# Substitutions in an antibody Fv modelled against bacterial chorismate mutase

Target, bacterial chorismate mutase: MKIEDLRIEIDAIDDELLRLLNRRAQLAIEVGTLKLAAGLPLYDPDREQRILTRLCHTNTGPLDHQAITKLFERIIQEARRIESHAAEVAGATVIREV

Starting antibody Fv: VH: EVQLVESGGGLIQPGGSLRLSCVVSGFTISKSKISWIRQAPGKGLEWVSVIFGTGSAEYADSVKGRFTISRDSSQNTLYLQMNSLRAEDTAVYYCARIKAGLNAWGQGTLVTVSS VL: DIQMTQSPSPLSASVGDRVTITCQASQDIWPFVNWYQQKPGKAPKLLIHDAKTLEAGVPSRFSGSGSGTDFTFTISSLQPEDIATYYCQQDWSNRLTFGGGTKVEIK

Predicted structure:
């Protein structure tokens, strides 16, 4: 088995990871819109901890809990930034000019 | 019901080899994270090795290069091949499933390494 | 590797006493600390995972707490059947490590 064969597989996996991360971000935007409409805070640390513990409990490795925690904390942080930006844009009313 | 049953322990001379087996039931070994843990007589618990769902493995520094963890998915059996055994390898060896903690353990098998 | 420093070792207490065992990790690993009970001649039994979550069927007199590097295991009212050695263990890393153990005895 050659290094290039493994890199081809990794590239394909990275394409899927990118697609899934963007889908996850889109769902985070939609959740943020619903939270804004309901008057709920966007930051939910209890929910974030439940995500991390669930992922760690279903994890069969080789990533350890340190790696999963660091990766998903970053994913969640970036999704929260995108969610907050979308809420700011939605809250800013564009006045239509004549 | 989840069960793990170890076997293959015994008395062996230093430098010898043994293969431990752990037969599991109630879960699929190839979709699980499973570890060998050992306990020297009168001592605490020591992690030895883990096999991941992918089939790759990690080892404690004290056994790396001498021990090999493996599995046979068709027999739902985990193995620990122990080579170049030393007196300090004397212990009860447990297999245990890792999920939220080590939540299922076998009863252990005793390995004694003595002249 | 992550060191788990467990104290006291050993511990003597009377039936009905509140028993407290502490475990200090060499780095922040919260909440990935588990607690085990081991009776003589038996395999360890998981009591608490993720610092504070009781396993099913574990009596409510057992509890866990902690944050960062400092973790506590408590038996609110010691019973005769609780005579055992207790271990903390981290699974923040795949290279699992255990505390040295605390043998709990009745005075």
């Amino acid at each position: 088995m050659k290094i290039e064969d493994l890199r081809i597989e990794i590239d394909a996996i990275d394409d899927e990871l990118l697609r899934l991360l963007n889908r996850r971000a889109q769902l985070a935007i939609e959740v943020g819109t619903l939270k804004l409409a309901a008057g709920l805070p966007l930051y939910d640390p209890d929910r974030e901890q439940r995500i991390l513990t669930r992922l760690c409990h279903t994890n069969t490795g080789p990533l350890d809990h340190q790696a999963i925690t660091k990766l998903f904390e970053r994913i969640i942080q970036e999704a929260r930034r995108i969610e907050s930006h979308a809420a700011e844009v939605a809250g800013a009313t564009v006045i239509r000019e004549v | 019901e989840v069960q793990l049953v170890e076997s293959g322990g015994g008395l062996i001379q230093p430098g010898g080899s043994l293969r431990l087996s752990c037969v599991v039931s109630g879960f699929t070994i190839s979709k699980s994270k499973i570890s060998w843990i050992r306990q020297a007589p009168g001592k605490g618990l020591e992690w030895v090795s883990v096999i991941f769902g992918t089939g790759s493995a990690e080892y404690a520094d004290s056994v790396k290069g001498r021990f090999t963890i493996s599995r046979d998915s068709s027999q739902n059996t985990l193995y620990l091949q122990m080579n170049s055994l030393r007196a300090e390898d004397t212990a009860v060896y447990y297999c245990a499933r890792i999920k939220a903690g080590l939540n299922a353990w076998g009863q252990g098998t005793l390995v004694t390494v003595s002249s | 590797d992550i060191q788990m420093t467990q104290s006291p070792s050993p511990l003597s207490a009377s039936v009905g006493d509140r028993v407290t065992i502490t475990c200090q990790a060499s780095q922040d690993i919260w909440p990935f600390v588990n607690w085990y009970q081991q009776k003589p001649g038996k395999a360890p039994k998981l009591l608490i995972h993720d610092a504070k979550t009781l396993e099913a069927g574990v009596p409510s007199r057992f509890s866990g707490s902690g944050s960062g590097t400092d973790f506590t295991f408590t038996i609110s009212s010691l019973q005769p059947e609780d005579i055992a050695t207790y271990y903390c263990q981290q699974d923040w890393s795949n290279r699992l490590t255990f505390g040295g153990g605390t043998k709990v005895e009745i005075k």

The target site comprises a loop, Asn59 to Asp64, flanked by helical residues: Gln49, Leu52, Thr53, Cys56 and His57 before it, and His65, Gln66 and Thr69 after it. Initially, the antibody's heavy chain covers Thr60 to Pro62 and reaches His57, while its light chain meets both helical stretches and the end of the loop. Numbering is sequential along each chain, not by an antibody scheme. All structures and outcomes described here are computed predictions, with no experimental measurement behind them.

## CDR-H2 and the target loop

The first design combines heavy-chain Lys33Ser, Phe52Leu and Ser56Tyr, and is predicted to diminish binding relative to the start. Ser33 and Leu52 both lose the contact their larger predecessors make with target Thr60, although Leu52 still covers Gly61 and Pro62. Tyr56 settles against target Pro62, and heavy-chain Thr54 gains hydrogen bonds to Thr60, but these additions apparently do not compensate.

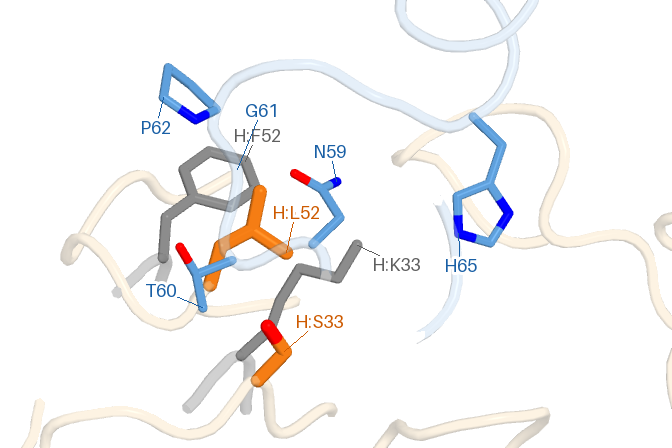
Heavy-chain Phe52Leu and Lys33Ser near target Thr60, Gly61 and Pro62, with old side chains in gray, new ones in orange and target residues in blue. Only one of the repeated predictions is pictured each time, with dashes for its possible hydrogen bonds; a bond that most other predictions lack is treated as absent in the text.

Heavy-chain Ser32Phe, Phe52Trp and Thr54Phe together have a strongly negative predicted effect. The complex can no longer be modelled reliably, so the new contacts are unknown. All three substitutions add bulk beside target Thr60 to Pro62, which may crowd the loop.

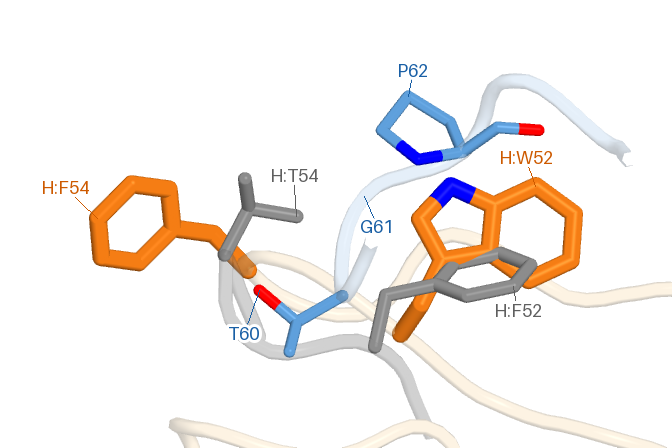
Heavy-chain Phe52Trp and Thr54Phe with target Thr60, Gly61 and Pro62.

Combining heavy-chain Phe52Trp with Lys99Arg and Ala100Glu in CDR-H3 is predicted to destabilize the complex severely. Again, no dependable arrangement emerges. Trp52 is common to both designs and may be too large for the loop, but replacing the small Ala100 against target His57 with a charged glutamate could also contribute.

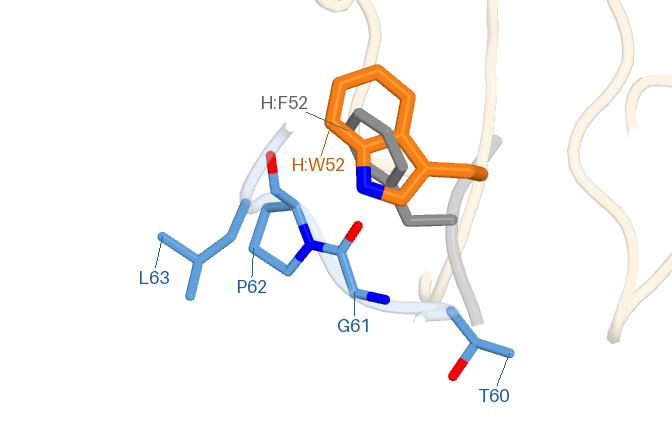
Heavy-chain Phe52Trp beside target Thr60 to Leu63.

Heavy-chain Gly53Ser with light-chain Glu55Gln and Ser93Thr is predicted to boost binding. Gly53 offers only a backbone hydrogen bond to target Thr60; serine keeps it, nestles against the threonine and adds hydrogen bonds through its hydroxyl. Gln55 stays away from the target, and Thr93 only skims target Asp64 and Gln66. Light-chain Trp92 exchanges its side-chain hydrogen bond to target Gln66 for contact with His65, while heavy-chain Phe52 eases off target Thr60 and Thr54 reaches Pro62. Ser53 is the likeliest contributor, though it is not tested alone. All three substitutions carry forward into the best design so far.

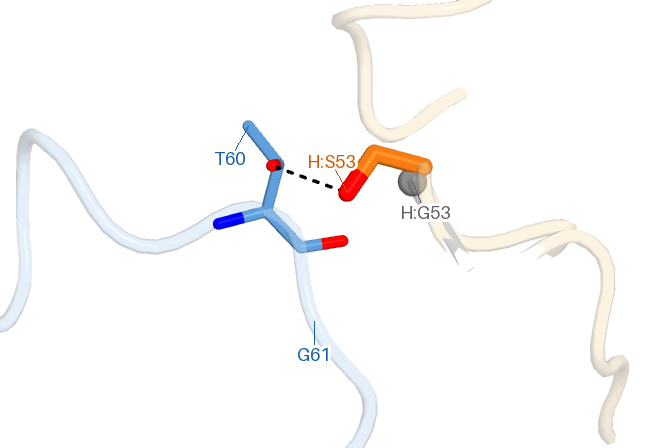
Heavy-chain Gly53Ser next to target Thr60 and Gly61.

For heavy-chain Ser53Asn, Ser56Pro and Ala100Asp, the predicted effect is negative. Asn53 retains most of serine's interactions with target Thr60 but loses the side-chain bond to its backbone, and Pro56 withdraws from target Pro62. Asp100 gains a hydrogen bond to target His57 as light-chain Asp50 loses its own, suggesting that the carboxylates compete for the histidine. Light-chain Trp30 also loses contact with target Gln49.

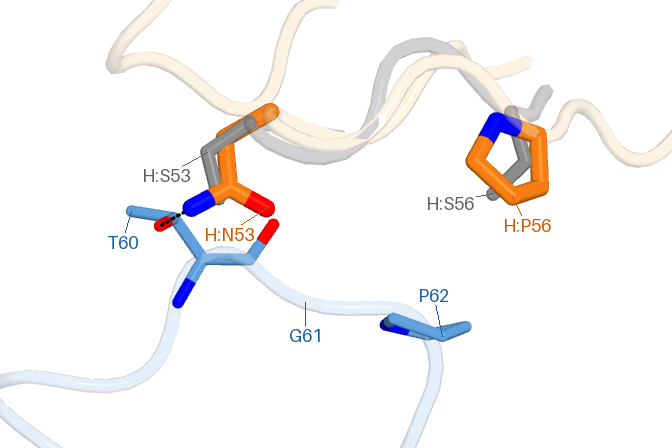
Heavy-chain Ser53Asn and Ser56Pro alongside target Thr60, Gly61 and Pro62.

A design carrying heavy-chain Phe52Tyr and Ser53Gly with light-chain Thr93Gly is predicted to diminish binding sharply. Tyr52 covers target Gly61 and Pro62 as phenylalanine does, but the return to Gly53 leaves only the backbone bond to Thr60. Gly93 may also loosen CDR-L3, since neighboring Trp92 loses its side-chain contact with target His65.

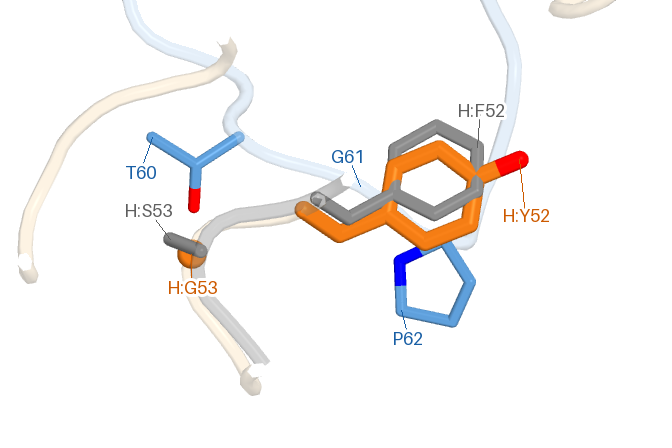
Heavy-chain Phe52Tyr and Ser53Gly facing target Thr60, Gly61 and Pro62.

## Heavy-chain and light-chain loops around the site

Heavy-chain Asn103Pro alone leaves predicted binding essentially unchanged. Neither residue at this CDR-H3 position makes lasting contact with the target, and the loop appears to accommodate proline's restricted backbone. The substitution is not retained at this stage.

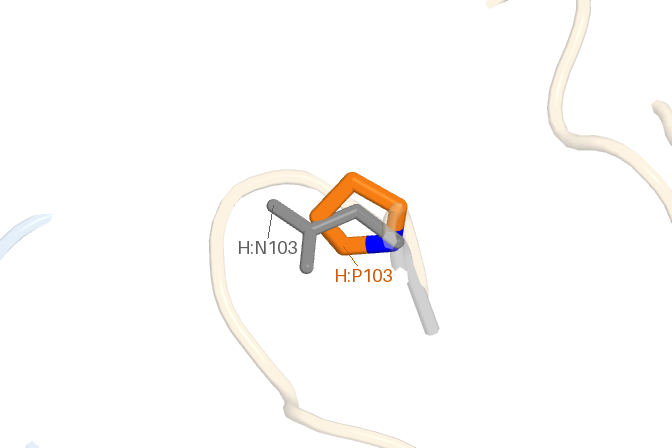
Heavy-chain Asn103Pro, with no target residue near enough to be drawn.

Heavy-chain Ser32His and Ser53Tyr with light-chain Asp50Gly are predicted to destabilize the complex. His32, like serine, only grazes target Thr60. Tyr53 spreads over Thr60 and Gly61 but gives up serine's side-chain hydrogen bonds, and Gly50 cannot replace the aspartate's bond to target His57. Added aromatic surface seems a poor exchange for these polar contacts.

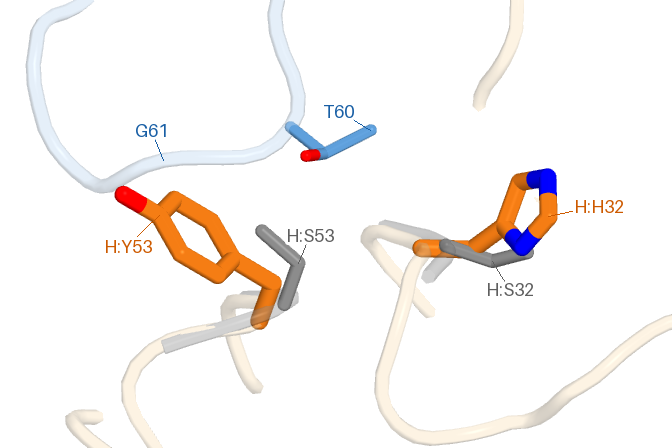
Heavy-chain Ser53Tyr and Ser32His near target Thr60 and Gly61.

When heavy-chain Lys33Asp accompanies light-chain His49Leu and Trp92Gln, the predicted effect is negative. Asp33 adds a hydrogen bond to the backbone of target Gly61, and framework Leu49 rests against target His57. However, Gln92 engages only target Gln66, whereas tryptophan's broad ring spans His65, Gln66 and Thr69. The backbone bond from this position to His65 disappears, as do the bonds from heavy-chain Ser53 to the Thr60 backbone, so the cost may arise on both chains.

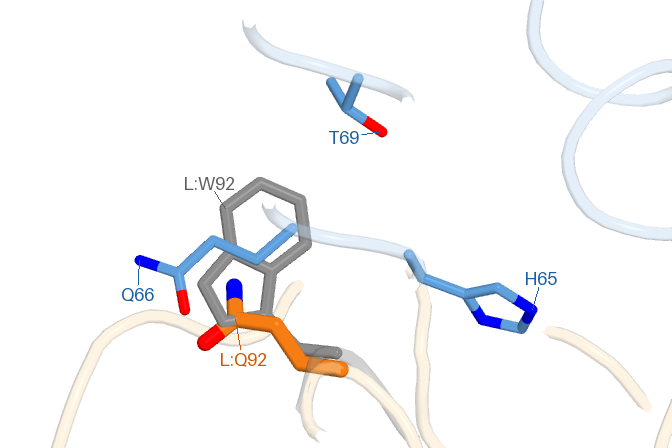
Light-chain Trp92Gln with target His65, Gln66 and Thr69.

Heavy-chain Lys31Ile, Phe52Tyr and Ser56Asn are together predicted to diminish binding. Ile31 remains marginal to target Thr60, Tyr52 keeps the contacts with Gly61 and Pro62, and Asn56 loses only a faint touch on Pro62. These small differences do not explain the outcome.

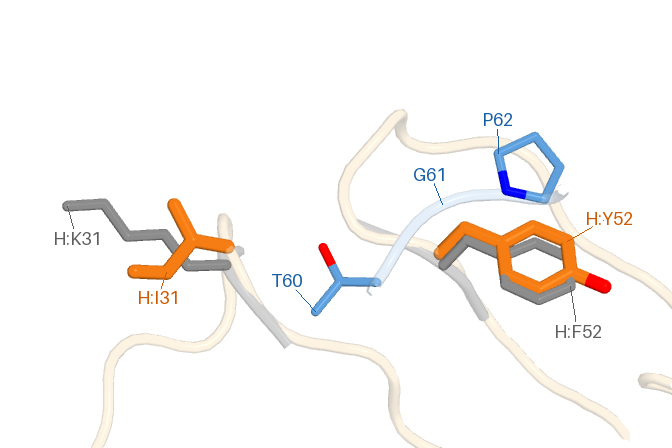
Heavy-chain Phe52Tyr and Lys31Ile beside target Thr60, Gly61 and Pro62.

Heavy-chain Ser56Val with light-chain Asp91Thr and Trp92Asp is predicted to destabilize the complex greatly. Val56 sits clear of the target. Thr91 keeps a backbone hydrogen bond to target His65 but no longer lies against it. Asp92 bonds to target Gln66 while abandoning His65 and Thr69, and light-chain Trp30 leaves target Gln49. As with Gln92, a smaller polar residue seems unable to replace tryptophan's coverage of this helix.

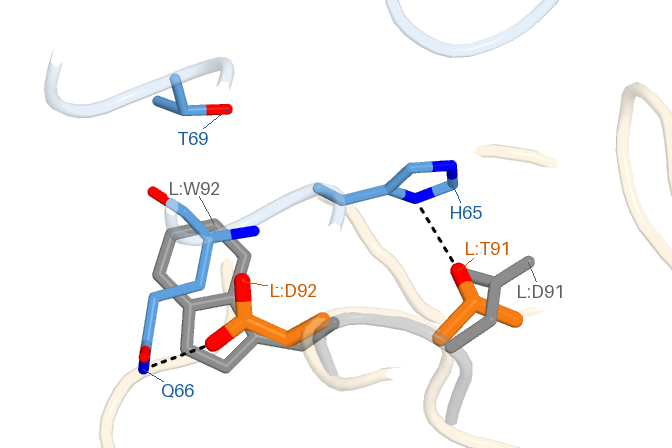
Light-chain Trp92Asp and Asp91Thr by target His65, Gln66 and Thr69.

The predicted effect of heavy-chain Phe52Tyr with light-chain Trp30Phe and Asp50Asn is roughly neutral. Tyr52 again preserves contact with target Gly61 and Pro62. Phe30 falls short of target Gln49, and Asn50 loses the hydrogen bond to His57, merely brushing Thr53. Unless the effects cancel, Tyr52 is tolerated and neither lost contact is essential here. None of these substitutions is kept.

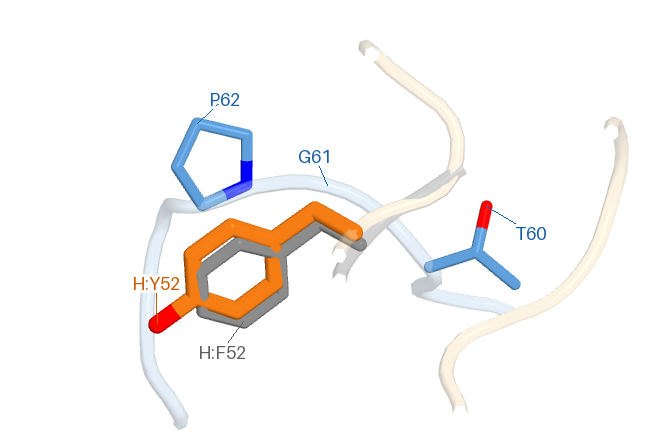
Heavy-chain Phe52Tyr against target Thr60, Gly61 and Pro62.

## CDR-H3 beside target His57

Heavy-chain Ile98Glu, Lys99Gly and Asn103Pro are predicted to stabilize the complex. The contacts offer little explanation: positions 98 and 103 remain off the target, Gly99 only grazes target Cys56 and His57, and heavy-chain Thr54 loses contact with target Pro62. Since Asn103Pro alone is neutral, the gain probably involves position 98 or 99, perhaps through altered loop shape or reduced positive charge. This becomes the best design so far, with all three substitutions retained.

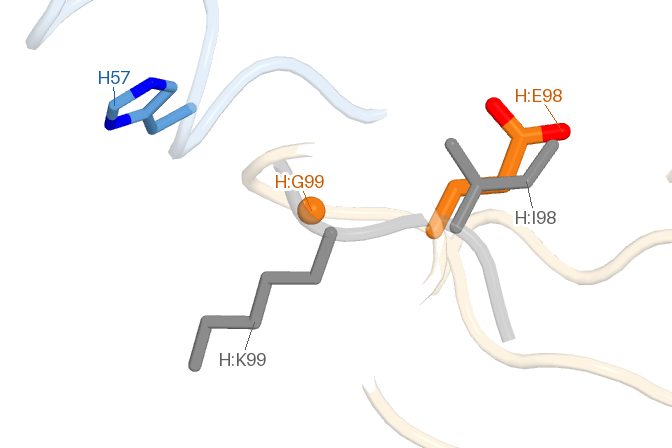
Heavy-chain Lys99Gly and Ile98Glu near target His57.

With heavy-chain Gly99Tyr, predicted binding stays about the same. The tyrosine ring makes definite contact with target His57, yet brings no net benefit. Because a large residue serves as well as glycine, the preceding gain is unlikely to depend on glycine's small size or flexibility. Gly99 remains.

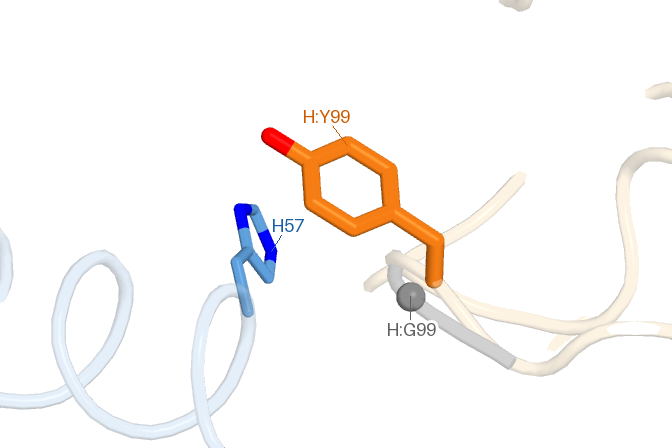
Heavy-chain Gly99Tyr next to target His57.

## CDR-L1 and the target helices

Light-chain Pro31Ile on its own is predicted to boost binding. Proline scarcely reaches target Gln49, whereas the branched isoleucine lies against it. Neighboring light-chain Trp30 also gains contacts with target Leu52 and Thr69. Removing proline's backbone constraint may let the loop settle more closely onto the helices. Ile31 joins the best design so far.

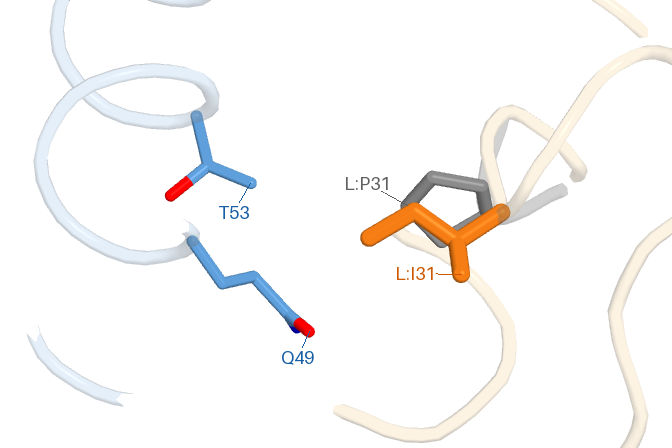
Light-chain Pro31Ile with target Gln49 and Thr53.

Light-chain Phe32Tyr has a negative predicted effect. Both rings contact target Cys56 and His65, and light-chain Trp30 even gains contact with target Thr53, so lost contacts do not account for it. The added hydroxyl forms no hydrogen bond to the target and may be costly to bury. Phe32 stays.

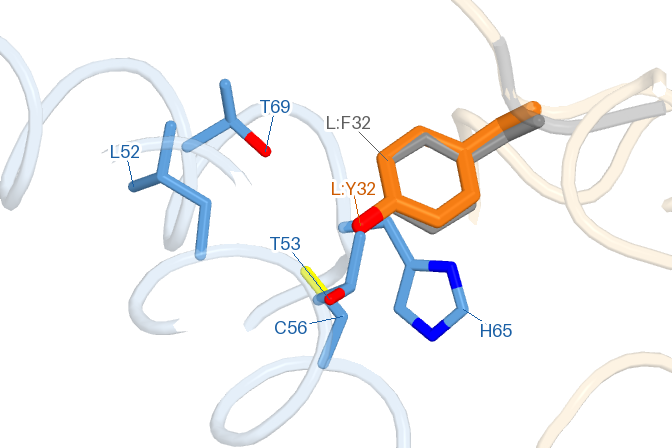
Light-chain Phe32Tyr among target Leu52, Thr53, Cys56, His65 and Thr69.

## The interface as a whole

The best design overall carries heavy-chain Gly53Ser, Ile98Glu, Lys99Gly and Asn103Pro, and light-chain Pro31Ile, Glu55Gln and Ser93Thr. Its interface is modelled with confidence, and it is predicted to bind far better than the start.

Its sequence is: VH: EVQLVESGGGLIQPGGSLRLSCVVSGFTISKSKISWIRQAPGKGLEWVSVIFSTGSAEYADSVKGRFTISRDSSQNTLYLQMNSLRAEDTAVYYCAREGAGLPAWGQGTLVTVSS VL: DIQMTQSPSPLSASVGDRVTITCQASQDIWIFVNWYQQKPGKAPKLLIHDAKTLQAGVPSRFSGSGSGTDFTFTISSLQPEDIATYYCQQDWTNRLTFGGGTKVEIK

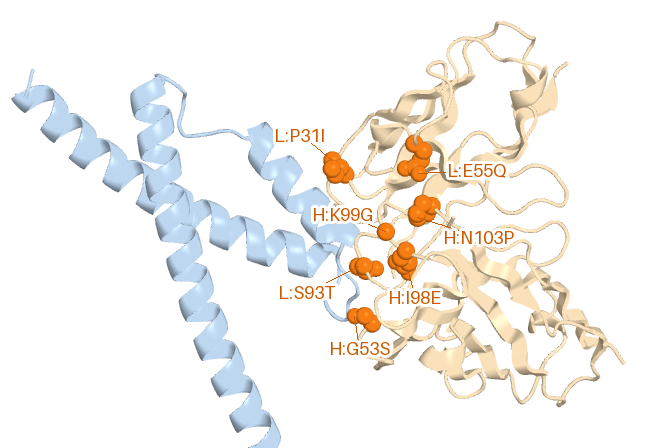
The final complex, with the target in pale blue, the antibody in pale orange and side chains that differ from the start as orange spheres.

At the target's Thr60 to Pro62 loop, the predictions favor a small hydrogen-bonding serine at heavy-chain position 53, supported by Lys33 and a phenylalanine, or possibly tyrosine, at position 52. Light-chain Asn94, never varied, bonds to the backbone of target Pro62 and contacts Asp64. Target His57 is met by the small heavy-chain Ala100 and by light-chain Asp50, although the latter's hydrogen bond appears dispensable in some settings.

On the helices, the predictions favor broad, largely nonpolar side chains from the light chain. Trp92 covers target His65, Gln66 and Thr69, with Asp91 alongside; Phe32 meets Cys56 and His65; and Ile31 and Trp30 cover Gln49, with the tryptophan extending to Leu52 and Thr69.

The clearest substitution to avoid is tyrosine at light-chain position 32. Evidence from combined substitutions also argues against small polar replacements for light-chain Trp92, tryptophan at heavy-chain position 52, replacement of heavy-chain Ser53, and acidic residues at heavy-chain position 100. Extra contacts alone do not ensure a predicted gain, particularly when established ones are lost in exchange.